The target was a DUF2267 domain-containing protein from Nostocales, possibly a single domain of it. Its binding site comprised several helical segments and a loop, with hydrophobic side chains bordered by charged ones. The starting design was a 67-residue minibinder with two helices.

Target sequence: MEYEQFLDAASQLPFIPDRETADAAVKAVLGILASKLDEEQAHQLTDNLPEPLNYQRLHSHQARKLPISADEYIAVICEQFKLDDIQASELIQETLRVTKEAVKDKIQELTSRLPADWSALIEAA

Starting binder sequence: RRRRRRRRRRRRRRLTLEILASQLEGQAEYIAELEAGADSEEGEEELEFAKEDYAMYAAIFLRILAQ

The two are predicted to dock like this:
């Protein structure tokens, strides 16, 4: 799995205007997801992801953990990228779809300790 | 009605700023670690990319602050 596949998935969305925005969006989506994972799960995620989606970049900005729900995840992406709820959900879903392809059967282990709303969000993708 | 929408928008904005602040703090710590240990060509490249990530999140943060 190459990083270009993540960028392609995000860039095919009509509301993502360029590859620079796609890059920022992929990193934001996965960075917030990584904030919900413990250290072991974050390594399981990032060990299967291409550069630049490495453990240090995705997990290192978890200096402060904020308890956010799956609905708040969507809301934060709305604010960061000036999207409505539907657009933000589509962006998250596309990024998670490619992530699931990269991690394959390990996705269940990654979601096993997550709250039910987060697990449902990932499973629906 | 309109008050509810404003409260929701302010809450989303505040939450987003808090998450971005945490992200920026984490990236700054990572950059400091790389600067302390950047003795290789690979370390220098990672440092440059980490600074680019920081600038990206900082731009988003500042835009939202200006709203």
């Amino acid at each position: 799995m190459e990083y270009e596949q993540f960028l392609d998935a995000a860039s095919q969305l009509p509301f993502i205007p360029d590859r620079e925005t796609a890059d920022a969006a992929v990193k934001a989506v996965l960075g917030i997801l990584a904030s919900k994972l413990d250290e072991e799960q974050a390594h399981q995620l990032t060990d299967n992801l291409p550069e630049p989606l490495n453990y240090q970049r995705l997990h290192s900005h978890q200096a402060r953990k904020l308890p956010i729900s799956a609905d708040e995840y969507i809301a934060v992406i709305c604010e960061q990228f000036k999207l409505d709820d539907i657009q933000a959900s589509e962006l998250i879903q596309e990024t998670l779809r490619v992530t699931k392809e990269a991690v394959k059967d390990k996705i269940q282990e990654l979601t096993s300790r997550l709250p039910a709303d987060w697990s449902a969000l990932i499973e629906a993708a | 009605r309109r008050r509810r929408r404003r409260r929701r928008r302010r809450r989303r904005r505040r939450l987003t700023l808090e998450i971005l602040a945490s992200q920026l703090e984490g990236q700054a710590e990572y950059i400091a670690e790389l600067e302390a240990g950047a003795d290789s060509e690979e370390g220098e490249e990672e440092l440059e990319f980490a600074k680019e990530d920081y600038a990206m999140y900082a731009a988003i943060f500042l835009r939202i602050l200006a709203q």

All structures and binding outcomes were computed, and none came from an assay. Initially, the binder's first helix lay against target I32, I68 and V76 and passed target R64 in the loop, while its second helix met target A24, K27, R57 and Q80. Each step edited the baseline, the best design up to that point.

Step 1 combined G26->F and D53->S. Binder G26 had grazed target S60, H61 and A63, and D53 had formed salt bridges with target K27 and R57. According to the prediction, the variant bound far worse than the baseline. F26 rested against target R57, and S53 hydrogen-bonded to target D23. Lost charge pairing, added bulk at position 26, or both may have been responsible.

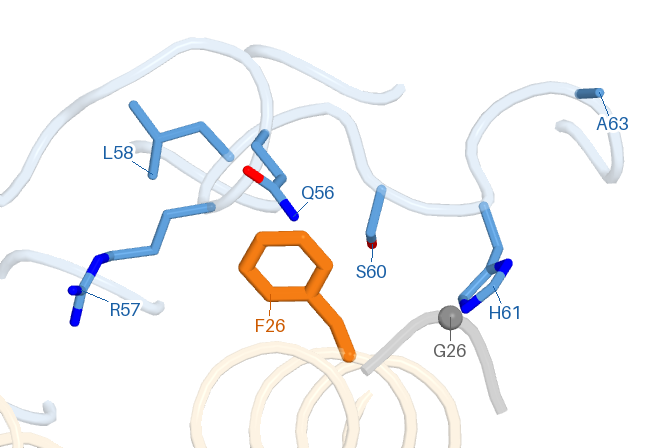
G26->F near target R57, S60 and H61, with the old residue in gray, the new one in orange and target residues in blue. The close-ups each come from a single predicted structure, whose polar contacts are dashed; a bond that most other predictions lack is treated as absent in the text.

Step 2 made E46->D and F49->W. Binder E46 had a salt bridge to target R57 and a hydrogen bond to target N54, while F49 brushed that arginine. Predicted binding worsened. W49 lay against target R57, but D46 held no lasting contact, suggesting that aspartate was too short to reach the glutamate's partners.

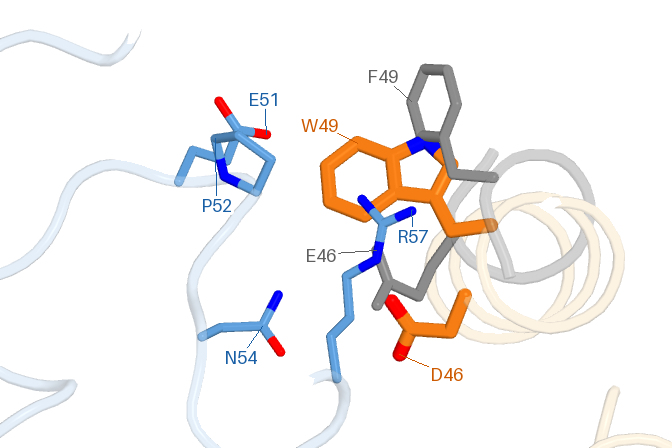
F49->W and E46->D with target E51, P52, N54 and R57.

Step 3 introduced S22->E and I64->N. Binder S22 had hydrogen-bonded to the backbone of target R64, and I64 had skimmed target E79 and Q80. The variant was modelled as a far worse binder than the baseline. E22 formed a salt bridge with target R64 while binder E25 lost its own, so the new acid may merely have displaced an existing partner. N64 remained marginal.

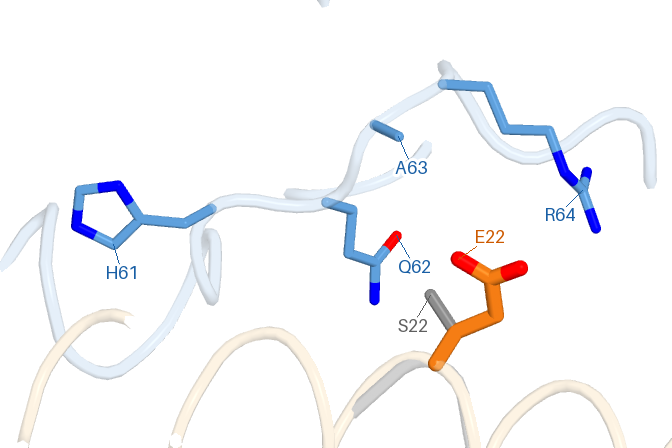
S22->E beside target H61, Q62, A63 and R64.

Step 4 paired E46->D with D53->A, changing both binder acids that had bridged to target R57, the latter also to target K27. The pair was predicted to reduce affinity. Neither replacement kept those bridges, and the contacts of binder S22 and E25 with target R64 also disappeared. Poorer charge complementarity was a plausible cause.

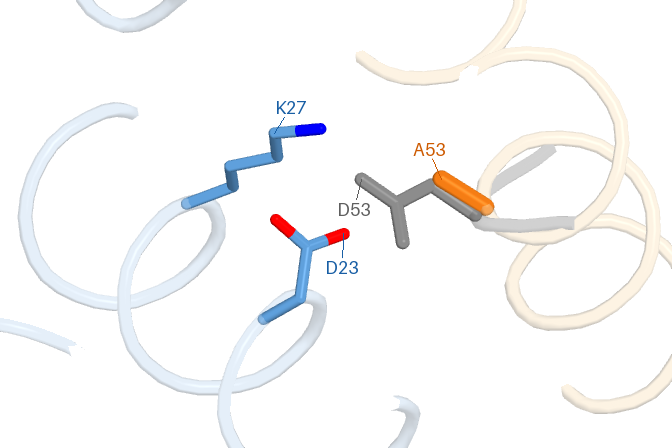
D53->A near target D23 and K27, with the old binder laid onto the new pose.

Step 5 made R13->M, at a position without a stable target partner, and I64->A, at the fringe of target E79 and Q80. The calculation had the variant binding far worse than the baseline. M13 only grazed target E79, A64 lost touch, and binder E46 and R63 each lost a hydrogen bond. These modest changes did not readily explain so large a drop.

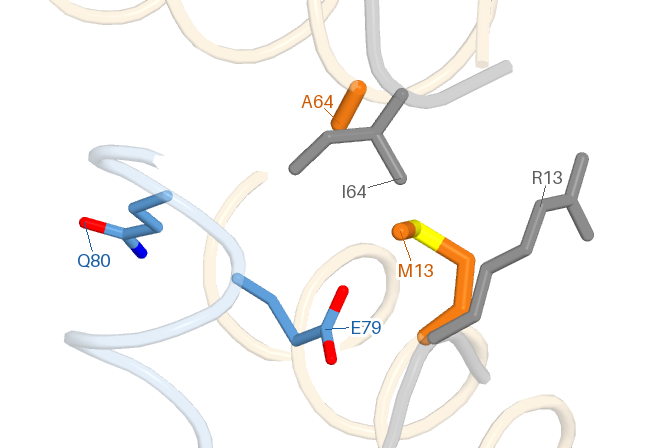
I64->A and R13->M with target E79 and Q80.

Step 6 combined Q23->T and G43->V. Binder Q23 had leaned on target H61, whereas G43 had no persistent contact. Predicted binding improved, and both edits entered the baseline. T23 stayed against target H61 and added a hydrogen bond to target Q62, while V43 remained unengaged. The short hydroxyl side chain probably suited the loop, although its effect was not isolated.

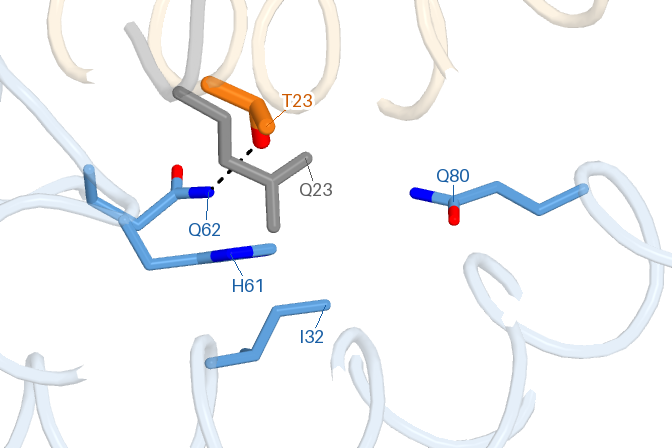
Q23->T among target I32, H61, Q62 and Q80.

Step 7 introduced R3->P, outside the interface, and I19->V, where isoleucine had nestled among target I32, L66, I68 and V76. The variant was a better predicted binder, and both edits were carried forward. V19 gave up target I68, kept the other contacts and hydrogen-bonded through its backbone to target Q62. The smaller side chain may have let the loop settle closer, though proline could also have contributed.

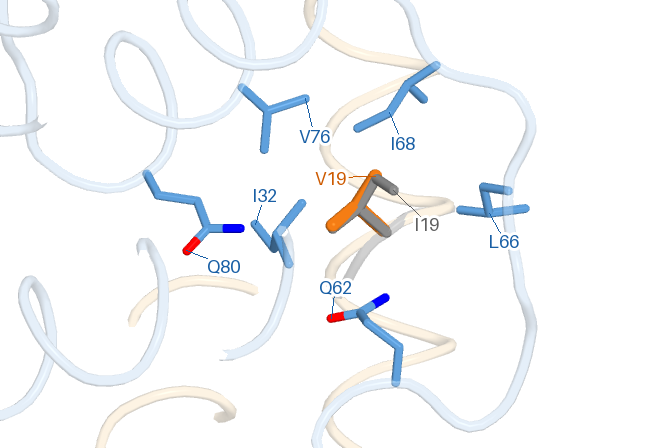
I19->V among target I32, Q62, L66, I68 and V76.

Step 8 made R14->L and G37->A, at binder positions with no regular target contact. The edits were predicted to preserve affinity, and the baseline was retained. Neither new residue engaged the target, which probably explained the tolerance.

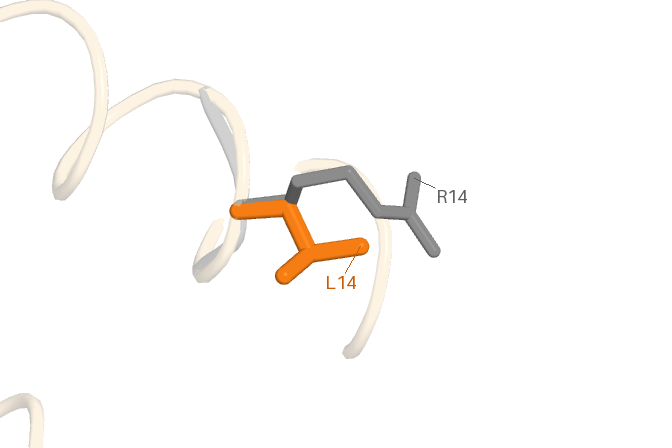
R14->L, with no target residue close enough to be drawn.

Step 9 paired V19->I, in the hydrophobic patch, with R63->L. Binder R63 had hydrogen-bonded to the backbones of target E79 and Q80. According to the prediction, the variant bound far worse than the baseline. I19 regained target I68, but positions 19 and 22 lost their bonds to target Q62, and L63 found no partner. Both a loosened loop and the loss of arginine's hydrogen-bond donors may have mattered.

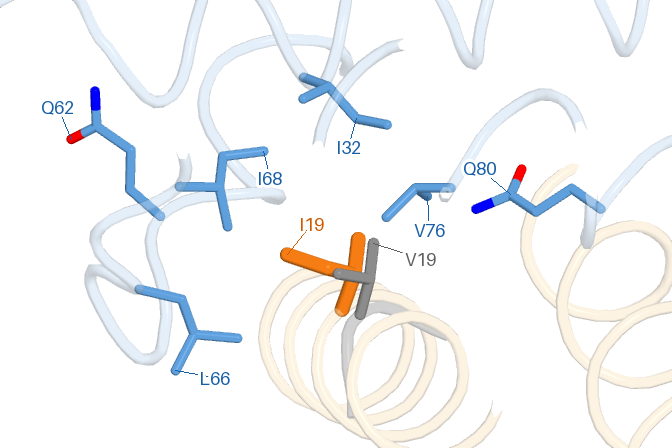
V19->I among target I32, Q62, L66, I68 and V76.

Step 10 combined R2->P, outside the interface, with A21->S, where alanine had brushed target R64. Computed binding held, and neither edit was kept. P2 made no stable contact and S21 stayed marginal, consistent with both positions being peripheral.

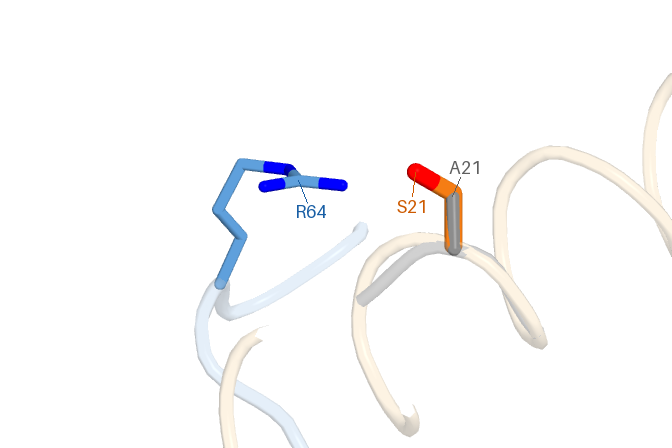
A21->S beside target R64.

Step 11 made S22->V and T23->M. Binder S22 had hydrogen-bonded to target Q62, A63 and R64, and T23 to target Q62. The variant was modelled as a far worse binder than the baseline. V22 lay against target L66, and M23 reached target G31 and I32. These nonpolar contacts apparently could not replace the hydrogen bonds to the loop.

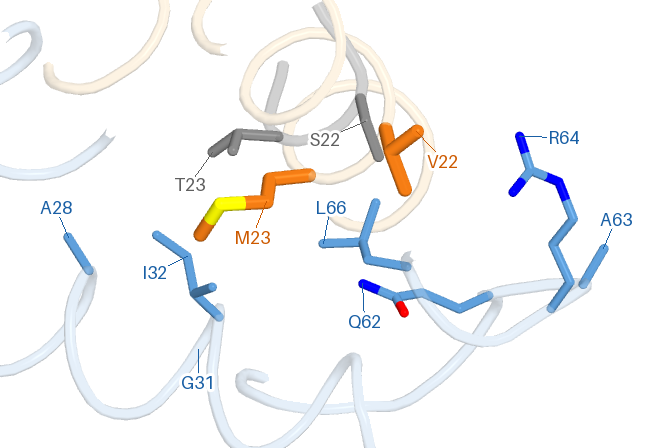
S22->V and T23->M with target G31, I32, Q62, A63, R64 and L66.

Step 12 paired A21->S, at the edge of target R64, with Y30->R, where tyrosine had rested on target Q56 and R57. Affinity was predicted to be about the same, and the baseline stood. S21 remained marginal and R30 only skimmed target Q56 and S60, suggesting that the aromatic ring was dispensable.

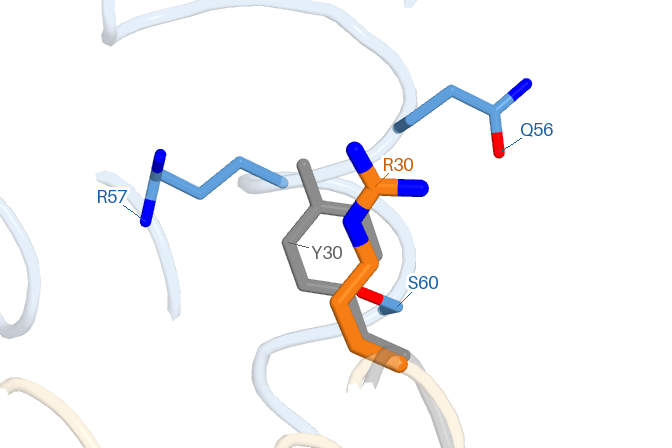
Y30->R near target Q56, R57 and S60.

Step 13 introduced E33->K and Q67->E. Binder E33 had hydrogen-bonded to target Q56, and Q67 had grazed target E79. In the prediction, the variant bound much like the baseline, and it was not adopted. Both contacts vanished, so they had probably contributed little.

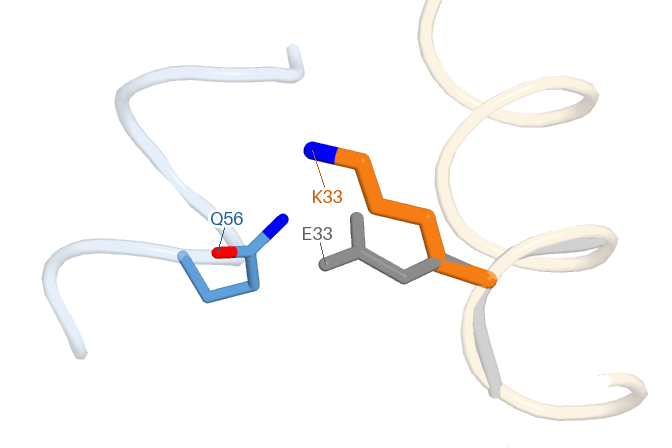
E33->K near target Q56.

Step 14 made E18->Q and I60->H. Binder E18 had lain against target L66, and I60 against target Q80 and F81. Predicted binding held, leaving the baseline unchanged. Q18 made only glancing contacts, while H60 retained both partners and added a hydrogen bond to target Q80. Histidine seemed large enough to stand in for isoleucine.

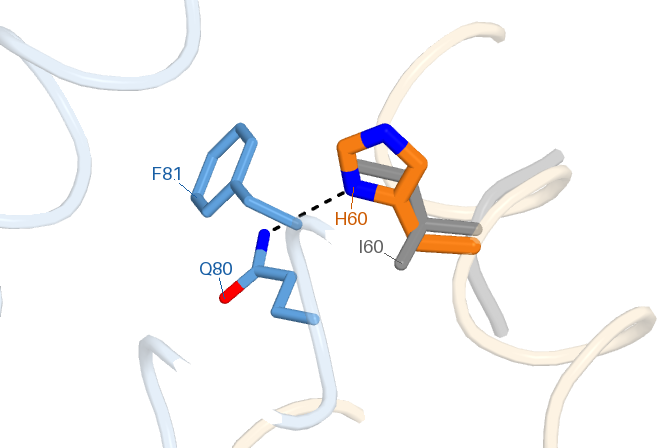
I60->H with target Q80 and F81.

Step 15 combined R11->Q, at a position then without a stable partner, and E25->K, where glutamate had formed a salt bridge with target R64. The variant was a worse predicted binder than the baseline. Q11 stayed unengaged, K25 placed a positive charge near target R64, and binder V19 and S22 lost hydrogen bonds to the loop. Repulsion likely unsettled this region.

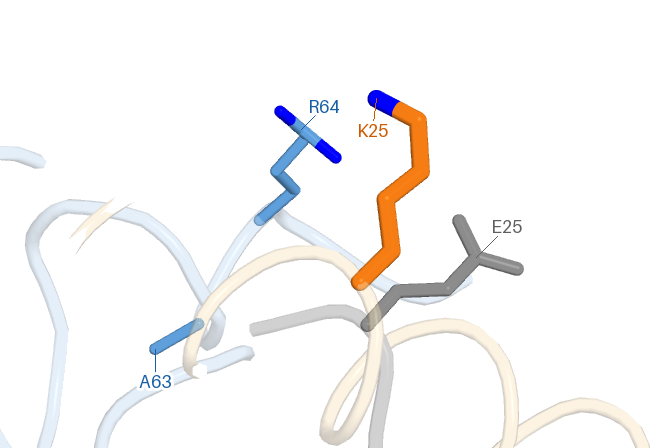
E25->K beside target A63 and R64.

Step 16 introduced L20->I and Q27->L. Binder L20 had pressed against target Q80, and Q27 had brushed target S60 and H61. The edits were predicted to reduce affinity. I20 kept its partner and L27 had none, while binder V19 and S22 again lost bonds to the loop. Either edit may have acted indirectly by shifting the fit.

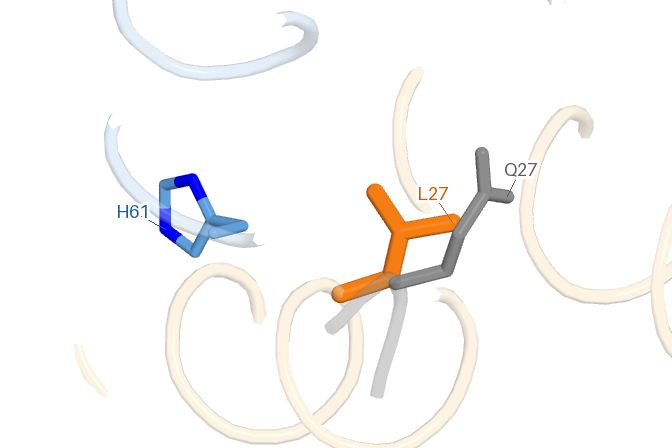
Q27->L near target H61.

Step 17 paired S22->N with I60->S. Binder S22 had bonded to the target loop, and I60 had covered target Q80 and F81. According to the prediction, the variant bound worse than the baseline. N22 kept the loop hydrogen bonds and added packing, whereas S60 scarcely reached target Q80. Lost bulk at position 60 was a plausible cause, although crowding by asparagine could not be excluded.

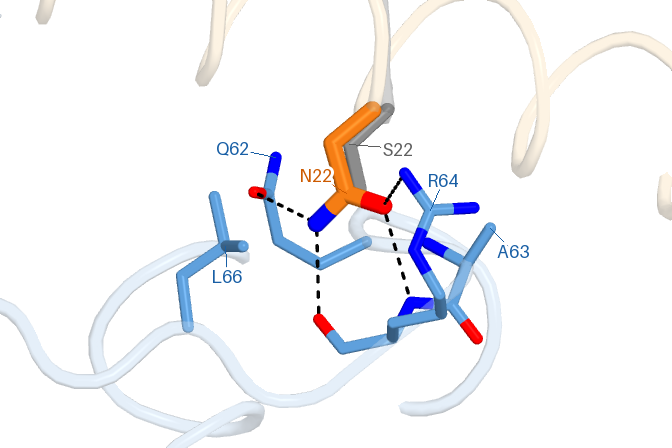
S22->N with target Q62, A63, R64 and L66.

Step 18 made R12->Y and G26->H. Binder R12 had lain along target A75 and E79 and formed a salt bridge with target D85, while G26 lightly met target S60, H61 and A63. Computed binding worsened. Y12 kept only target A75, H26 pressed on target H61 and Q62, and binder S22 and E25 lost loop contacts. The missing arginine charge or, as in step 1, bulk at position 26 could have accounted for this.

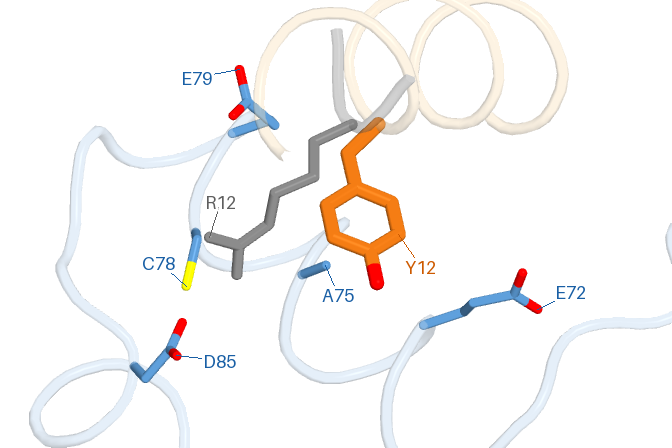
R12->Y among target E72, A75, E79 and D85.

Step 19 combined E18->I and F49->D. Binder E18 had rested on target L66, and F49 had grazed target R57. The variant was modelled as about as good a binder as the baseline and was not adopted. I18 kept the contact with target L66 and D49 stayed marginal, suggesting that neither position was selective.

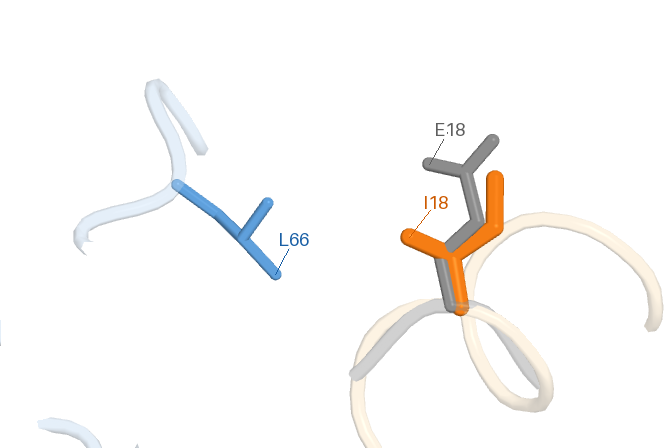
E18->I beside target L66.

The best design overall was the baseline from step 7, carrying R3->P, I19->V, Q23->T and G43->V. It was predicted to bind far better than the start, and its interface was modelled with confidence.

Final binder sequence: RRPRRRRRRRRRRRLTLEVLASTLEGQAEYIAELEAGADSEEVEEELEFAKEDYAMYAAIFLRILAQ

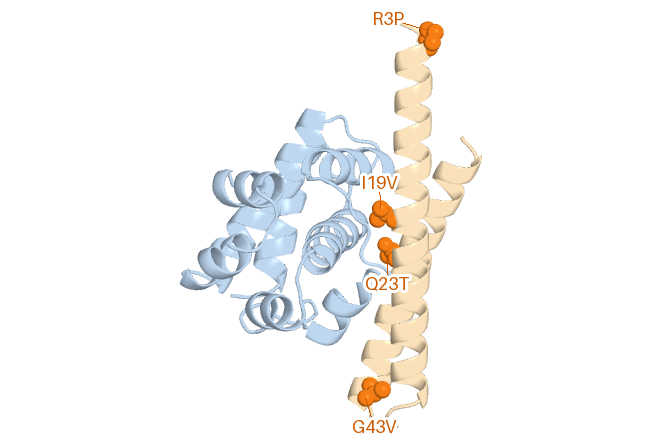
The whole final complex, with the target in pale blue, the binder in pale orange and side chains that differ from the start as orange spheres.

Because edits came in pairs, the preferences of single positions remained inferences. The predictions favored a first helix that joined hydrophobic packing to a close polar fit against the target loop. Binder L15 and a compact V19 covered the patch of target I32, L66, I68 and V76. Small hydroxyl residues at binder positions 22 and 23 bonded to the loop around target Q62, an acid at 25 paired with target R64, and glycine at 26 appeared to leave room.

Elsewhere, the predictions favored binder R12 opposite target D85, and binder E46 and D53 facing target R57 and K27. Binder L20 and a sizeable residue at 60, isoleucine or histidine, met target Q80, while binder R63 bonded to the nearby backbone. Binder M56 and Y57 lay against target A24 but were never varied. Positions 18, 21, 30 and 33 tolerated the changes tried. The predictions argued against variants with bulk at 26, nonpolar residues at 22 and 23 or at 63, a positive charge at 25, or shortened or missing salt-bridge partners. Both variants that replaced binder I64 also fared far worse, for reasons the contacts left unclear.